# A minibinder on the helical face of a DUF4296 protein

A tyrosine lies among the aliphatic side chains on one helical face of a DUF4296 domain-containing protein from a Flavobacteriales bacterium. Its ring offers a broad surface for packing, and its hydroxyl a partner for hydrogen bonds. Here a 70-residue minibinder is modeled against that face. All structures and effects on binding are computed estimates, and none has been tested by experiment.

Target sequence: MFPKIIFSLIIFFVSCSPKQDKEQYLPKNTMAEIIAEMELSQAVYKLQQINHQIDIVSITNDIYQRKNTSKEEFDLSLKFYAKSPKDIDEIYNEVIAILVRKQAEAK

Starting binder: MSLFSSSGSSDELIERLVDLIKHNIDNTFLVLRTAEAKGLSDSEIIKIMQKLIKEQKEEMRKIMEEMEAA

In silico complex, binder last:
């Protein structure tokens, strides 16, 4: 039971992550989630002193892993969307919407 | 393509936009050191983040307007 569950999750994770060639760039909503988490996670770690030894690179790498992506893929996607002002505007409107929702939940 | 090349100007503006975005993400750390000194709650921190993101968006808008006008 236990080994089968772990093996299944590992296979699914690996199979699901390889970009599948259908999308060369991260979706705009994923970009917004990453940016929102980077901004907020830096604030949370710093203000709560959860781990004064952890650095910003470590924080951002954890975010990339949870989103099944990488710094390289994020940077390429950012450069791609930056060619279109509408795309950047949509991404940052979603970042603000994410933060508004998180604030409402914190009440 | 042209001697003056709008393409070269657009590439410069795209690079400025990317650099601004990356700089702003890294620079949030400095802004929040001030909030830390004040002992703010999670809700107050998120409110400051919303304001900061809106200001960053406004800075980007200026560059993006130049891109559209070019």

The tyrosine is target Tyr92, covered by binder Ile21 from helix 1 and Ile53, Lys57 and Met60 from helix 3. The binder's helix 2 and the loop before it lie against target Glu39, Ala43, Lys46 and Leu47. Each mutant carries replacements in the parent, meaning the best binder design so far, and is compared with it.

## The flanks of the site

The first mutant is Thr28→Asn/Met64→Glu. In the binder's loop, Thr28 hydrogen-bonds to target Glu39, while Met64 in helix 3 rests on target Pro85 and Ile88. Assuming the binder acquires both replacements, the complex is predicted to be less stable. The mutant has no reliable modeled pose. A carboxylate probably suits the nonpolar patch poorly, but the two effects cannot be separated.

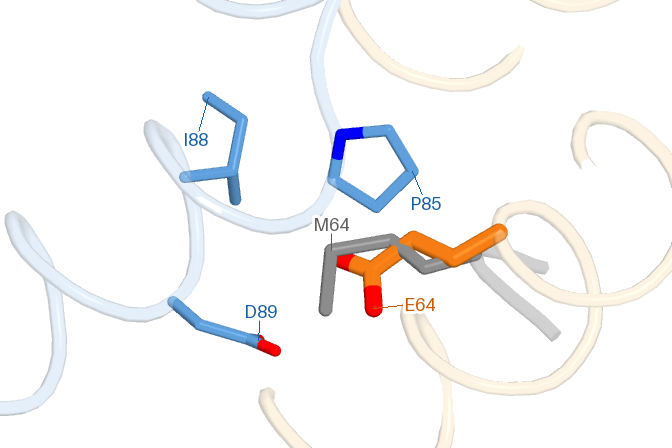
Met64→Glu near target Pro85, Ile88 and Asp89, with the old side chain gray, the new one orange and target residues blue. Here and below, any dashes link polar atoms that lie close in one sampled model; the text follows the consensus of the predictions, so the two can differ.

Phe29→Leu alters a loop residue that leans on target Lys46 and Ile56. With the parent as the baseline, the replacement lowers predicted affinity. The new contacts are uncertain, although the result suggests that nonpolar character alone does not substitute for the ring in this parent.

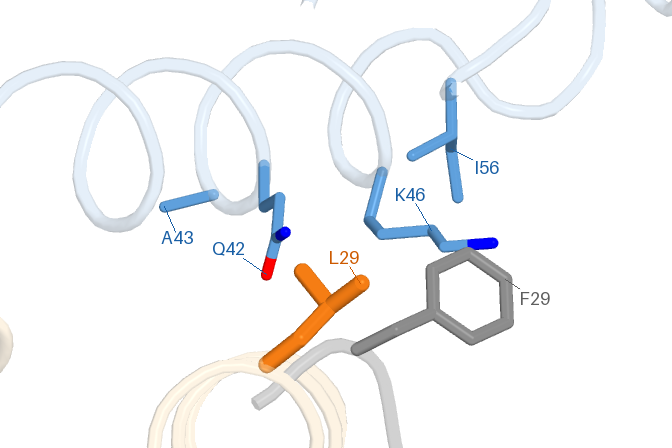
Phe29→Leu with target Gln42, Ala43, Lys46 and Ile56.

In helix 2, Leu32→Ile reshapes the side chain lying against target Ala43. With this replacement, computed affinity falls, and the binder cannot be placed with confidence. Isoleucine branches closer to the backbone than leucine and may fit less well over the small alanine.

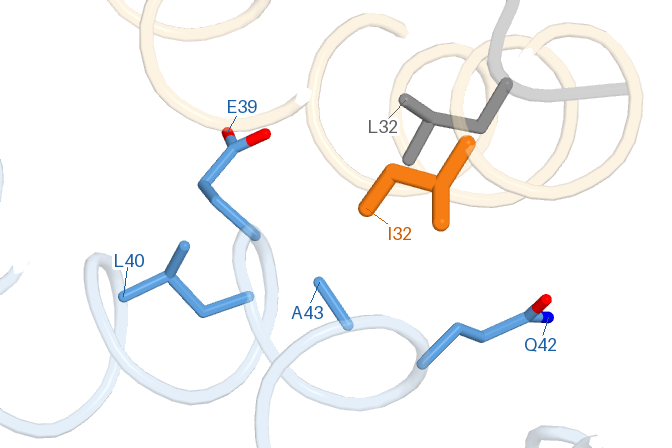
Leu32→Ile with target Glu39, Leu40, Gln42 and Ala43.

## Helix 3 along Tyr92 and Pro85

Lys57→Leu changes a residue that lies on target Tyr92, forms a salt bridge with target Asp89 and hydrogen-bonds to target Asn93. Once the binder acquires leucine, the complex is expected to be much more stable, and this mutant becomes the parent. Leu57 keeps the tyrosine contact, and binder Arg61 takes over the bridge to Asp89. Farther off, the backbone of binder Ile25 bonds to target Gln42, and binder Ile46 takes the place of Ile53 against target Leu99. Leucine probably covers the ring without the cost of partly burying a charge.

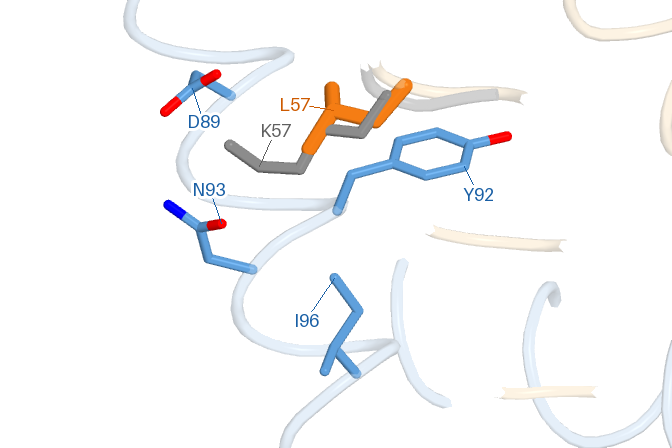
Lys57→Leu with target Asp89, Tyr92, Asn93 and Ile96.

Met64→Ile places a branched side chain where methionine meets target Pro85 and Ile88. Relative to the new parent, it lowers predicted affinity sharply and leaves no dependable pose. Since isoleucine is also nonpolar, methionine's reach and flexibility may be what this patch favors.

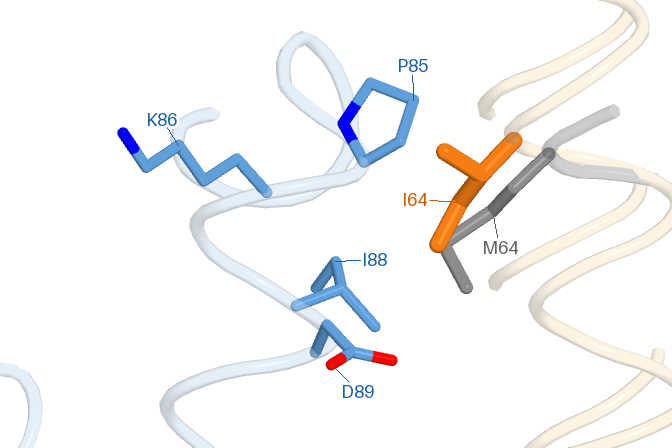
Met64→Ile, overlaid on the parent's pose, with target Pro85, Lys86, Ile88 and Asp89.

## Helix 1 and the adjoining loop

Lys22→Glu reverses a charge in helix 1, where the lysine pairs with target Asp75, touches target Leu78 and sits close to the like charge of target Lys71. With glutamate, modeled affinity falls steeply. No trustworthy pose emerges, but repulsion from Asp75 plausibly outweighs any attraction to Lys71.

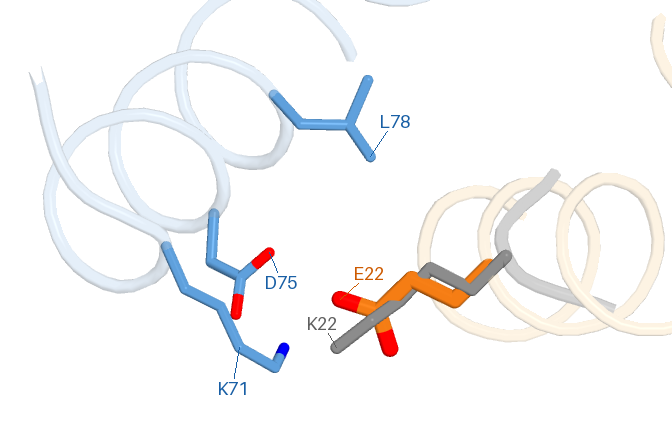
Lys22→Glu with target Lys71, Asp75 and Leu78.

Phe29→Gln substitutes an amide for the loop's ring, which in this parent rests on target Lys46. Should the binder acquire it, the complex is predicted to be far less stable. Gln29 touches target Ile56 instead. Binder Ile53 regains target Leu99, but binder Ile25, Ile45 and Ile46 lose their respective links to target Gln42, Leu47 and Leu99. In this setting, the loop seems to influence how distant parts of the binder sit.

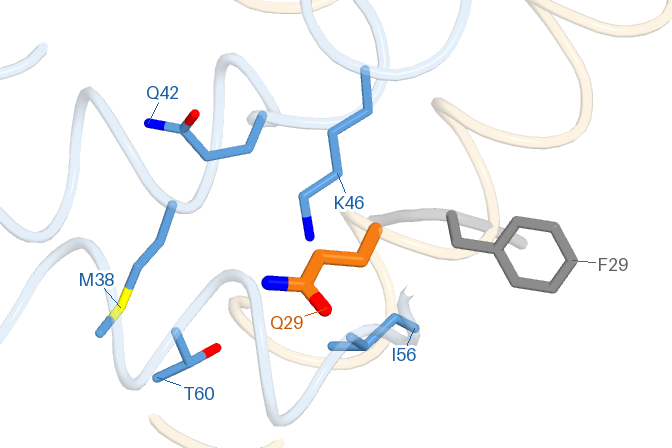
Phe29→Gln with target Met38, Gln42, Lys46 and Ile56.

Asn24→Arg lengthens a helix 1 residue that only grazes target Glu39. Against the parent, it greatly lowers computed affinity. Arg24 does form a salt bridge with Glu39, but binder Ile21 loses contact with target Ile88. The ion pair may not repay the cost of ordering a long side chain and disturbing nonpolar packing.

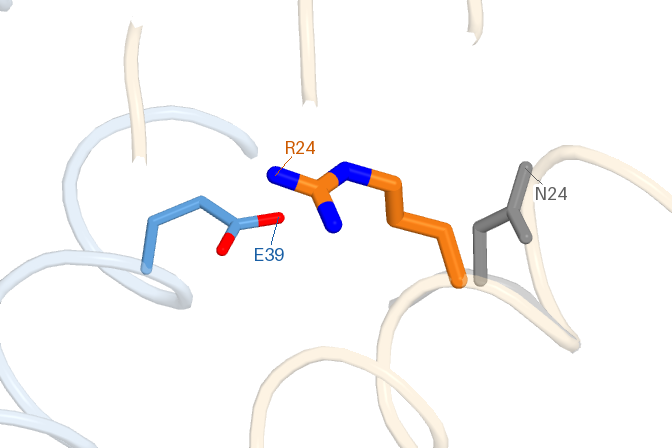
Asn24→Arg beside target Glu39.

Thr28→Gly/Leu30→Val removes the loop side chain bonded to target Glu39 and shortens a helix 2 residue with no lasting target contact. With the pair, predicted affinity rises, and both replacements are carried forward. Gly28 merely brushes target Glu39 and Gln42, and Val30 stays out of the interface, while binder Lys22 and Ile25 gain packing against target Asp75 and Phe74, respectively. A more pliable loop might let helix 1 settle closer, though neither replacement can be credited alone.

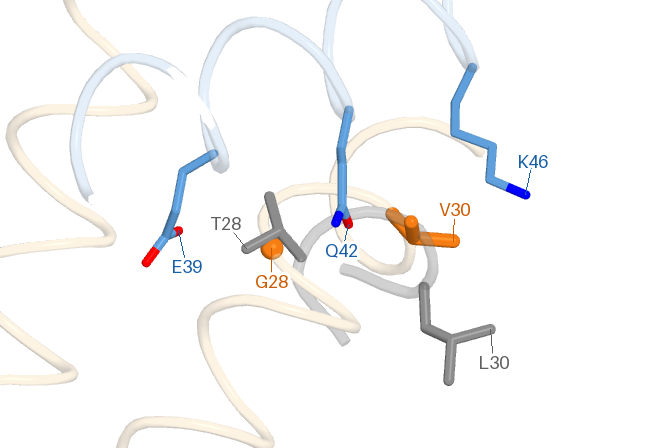
Thr28→Gly/Leu30→Val with target Glu39, Gln42 and Lys46.

Asn24→His returns to the asparagine at the fringe of target Glu39. Assuming the binder takes histidine, the modeled complex is more stable, and this mutant becomes the parent. His24 itself hardly engages the glutamate, but binder Met49 now reaches target Ala43 and binder Gln56 hydrogen-bonds to target Tyr92. Binder Lys22 gives up its added packing on target Asp75. The benefit appears indirect, perhaps because a compact ring fits where arginine's long charged chain is disruptive.

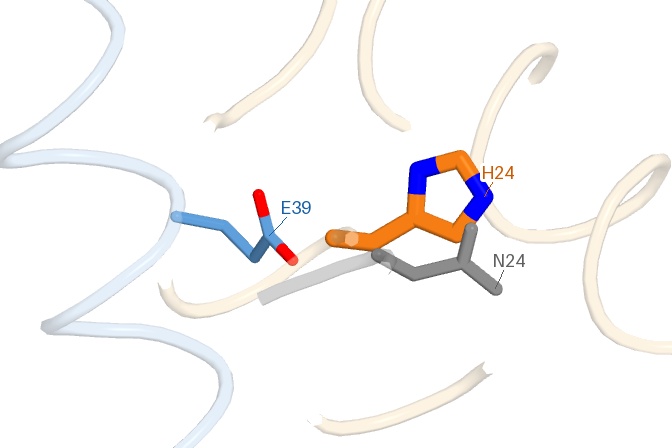
Asn24→His beside target Glu39.

## The rim of the interface

Asp42→Leu lies at the start of helix 3, where aspartate skims target Ala106 and Lys107. With the parent as the baseline, it leaves predicted affinity about level and is not kept. Leu42 rests on Ala106 and binder Leu40 and Ile45 gain contacts with target Gln48, but binder Met49 leaves target Leu40 and Leu99. Gains at the edge may be offset nearer the center.

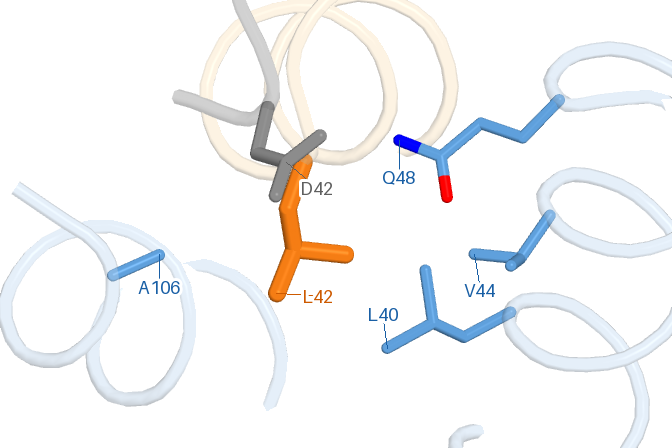
Asp42→Leu with target Leu40, Val44, Gln48 and Ala106.

Arg33→Ser/Glu58→Ala removes two charges. Arg33 in helix 2 lies against the similarly charged target Lys46, whereas Glu58 in helix 3 has no regular partner on the target. With both replacements, computed affinity stays roughly where it was, and the parent is retained. Ser33 scarcely reaches Lys46, and binder Met49 loses target Leu99. Relief of repulsion may balance the lost packing.

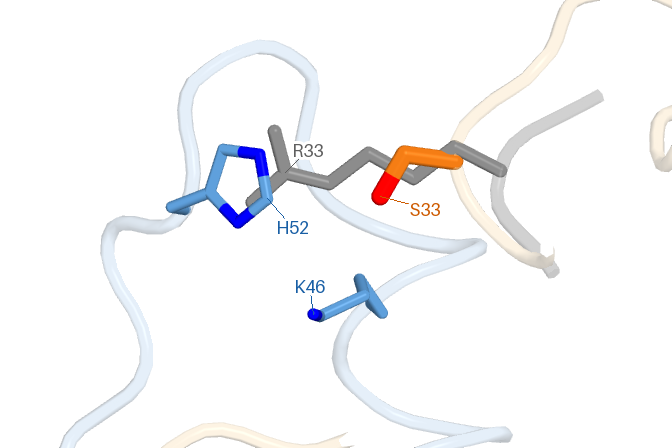
Arg33→Ser with target Lys46 and His52.

Met67→Asn affects the far end of helix 3, where methionine covers target Pro85. If the binder acquires asparagine, the complex is expected to be much less stable. Its geometry is unresolved, but a short polar amide is probably a poor cover for the proline ring.

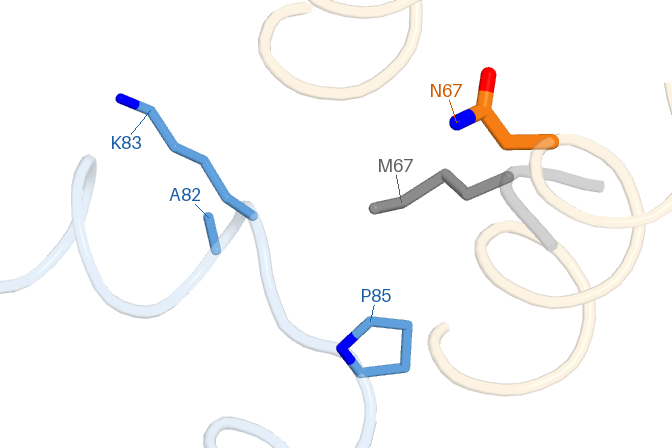
Met67→Asn, overlaid on the parent's pose, with target Ala82, Lys83 and Pro85.

## The surface from Leu99 to Lys46

Gln50→Met replaces a helix 3 residue that lies on target Leu99 and Val100 and hydrogen-bonds to the Leu99 backbone and target Gln103. Compared with the parent, it lowers modeled affinity substantially. Met50 touches the same residues without those bonds. The backbone of binder Ser43 bonds to Gln103 instead, and binder Leu32 leaves target Ala43. The amide apparently provides an anchor that packing alone does not.

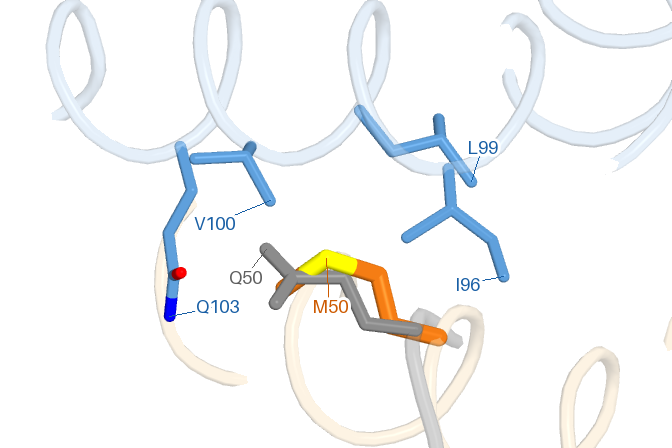
Gln50→Met with target Ile96, Leu99, Val100 and Gln103.

His24→Asn/Ser41→Gln changes two residues with only glancing contacts, His24 with target Glu39 and the loop residue Ser41 with target Lys107. With this pair, predicted affinity drops sharply, and no pose is secure. The result agrees with the earlier preference for histidine over asparagine, although Gln41 may contribute.

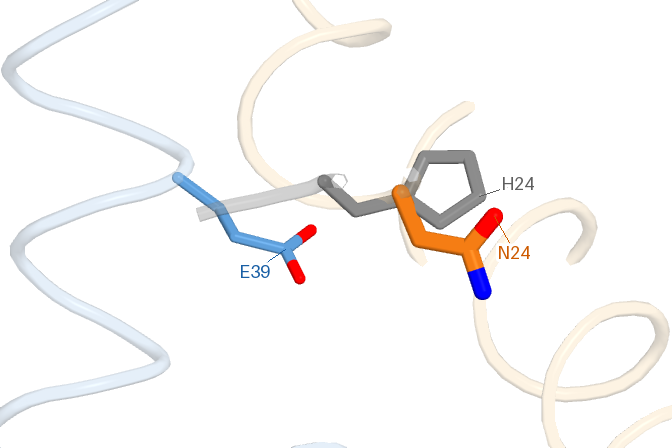
His24→Asn beside target Glu39.

Phe29→Met/Glu68→Ser alters the loop ring, now only lightly touching target Glu39 and Lys46, and a helix 3 glutamate resting on target Pro85. Given both replacements, the computed complex is far less stable. Met29 settles against target Gln42 and Lys46, but Ser68 nearly loses the proline and binder Met49 parts from target Ala43. Either replacement could be responsible.

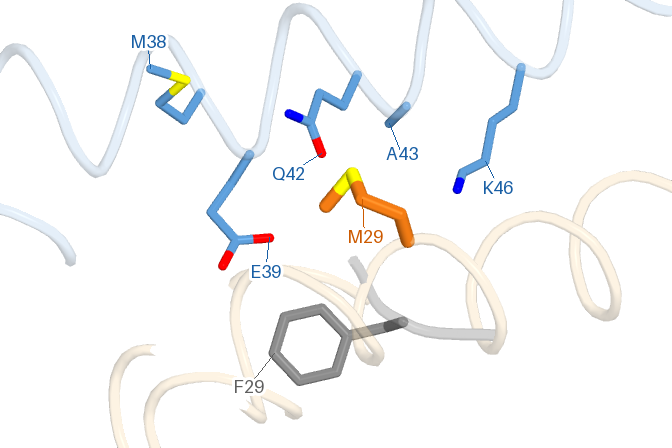
Phe29→Met with target Glu39, Gln42, Ala43 and Lys46.

Met49→Ile changes a helix 3 residue nestled among target Glu39, Leu40, Ala43 and Leu99. It keeps predicted affinity near the parent's baseline and is not adopted. Ile49 retains all but Glu39, while binder Asp26 gains a salt bridge to target Lys71 and binder Ser43 a hydrogen bond to target Gln103. This pocket seems to accept either nonpolar shape.

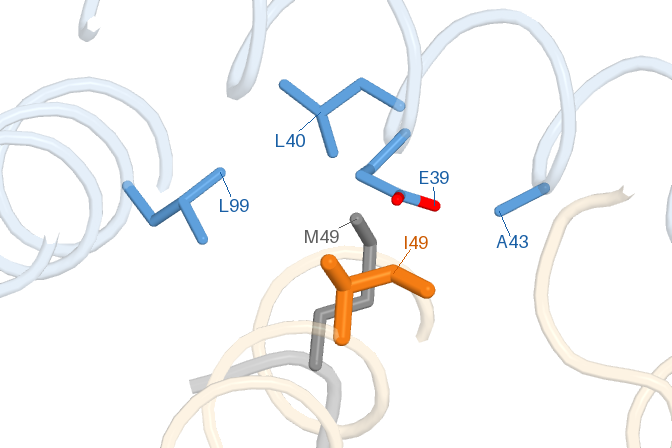
Met49→Ile with target Glu39, Leu40, Ala43 and Leu99.

Phe29→Gln/Arg33→Ser replaces two neighbors of target Lys46, the ring that grazes it and the arginine that lies against it. With both, modeled affinity is about unchanged, and the parent stays. Gln29 hydrogen-bonds to target Glu39, Ser33 brushes target Leu47 and binder Lys47 meets target Gln103, while binder Leu32 and Met49 lose target Ala43 and Leu99, respectively. Glutamine's earlier penalty thus seems to depend on context, whether that is Ser33 or the replacements since inherited, such as Gly28.

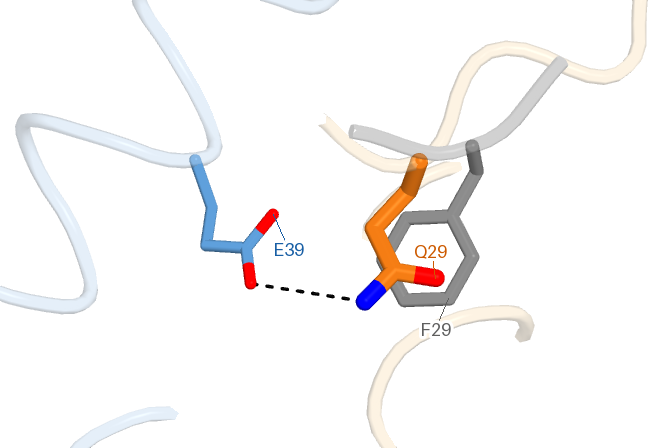
Phe29→Gln beside target Glu39.

Asn27→Glu adds a charge at the end of helix 1, where the asparagine takes part in a backbone hydrogen bond with target Lys46. Assuming the binder acquires it, the complex is predicted to be much less stable. Glu27 finds no steady partner and the binder shifts. Its Phe29 moves onto target Ile56 and Ile59, while its Ile25, Leu32 and Ile45 lose target Phe74, Ala43 and Leu47. Asparagine may support the turn that aligns these contacts.

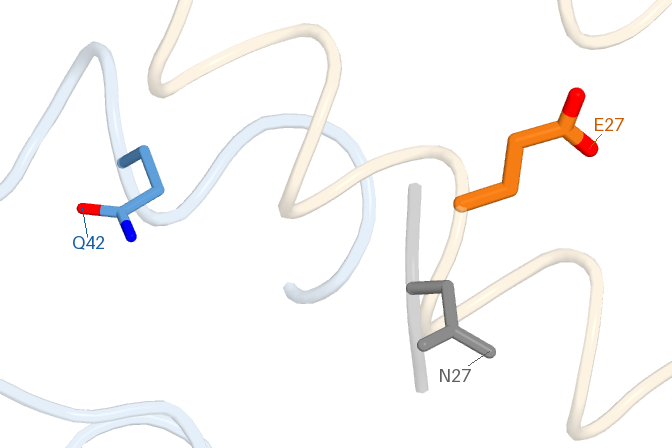
Asn27→Glu beside target Gln42.

## The interface as a whole

The best design carries Asn24→His/Thr28→Gly/Leu30→Val/Lys57→Leu. Its interface is modeled with confidence, and its predicted binding is far better than that of the starting binder.

Final binder: MSLFSSSGSSDELIERLVDLIKHHIDNGFVVLRTAEAKGLSDSEIIKIMQKLIKEQLEEMRKIMEEMEAA

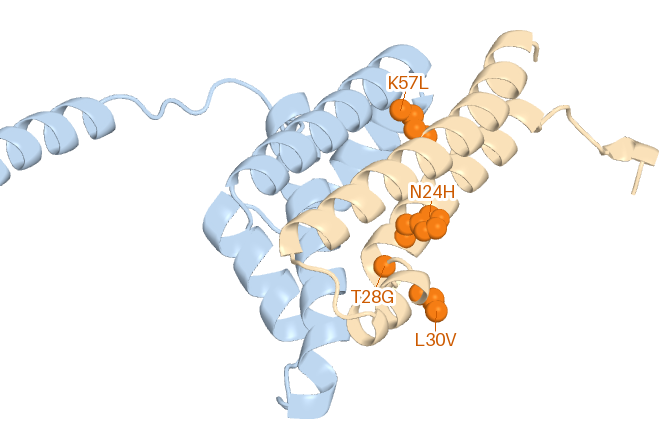
The final complex, with the target pale blue, the binder pale orange and side chains that differ from the start as orange spheres.

The predictions favor nonpolar cover for target Tyr92, supplied by binder Ile21, Ile53, Met60 and especially Leu57, with binder Arg61 serving target Asp89. They favor long, flexible nonpolar side chains at binder positions 64 and 67 over target Pro85, leucine at 32, and either methionine or isoleucine at 49. The polar residues to preserve are binder Lys22, paired with target Asp75, and Gln50, bonded to target Leu99 and Gln103.

Around the binder's loop, they favor His24, Asn27 and Gly28 together with Val30, and phenylalanine is the safest choice at 29. They disfavor glutamate at 22 or 27, arginine at 24, isoleucine at 32 or 64, and a short polar residue at 67. On this surface, a new salt bridge or a more hydrophobic side chain is best judged by what happens to the packing around it.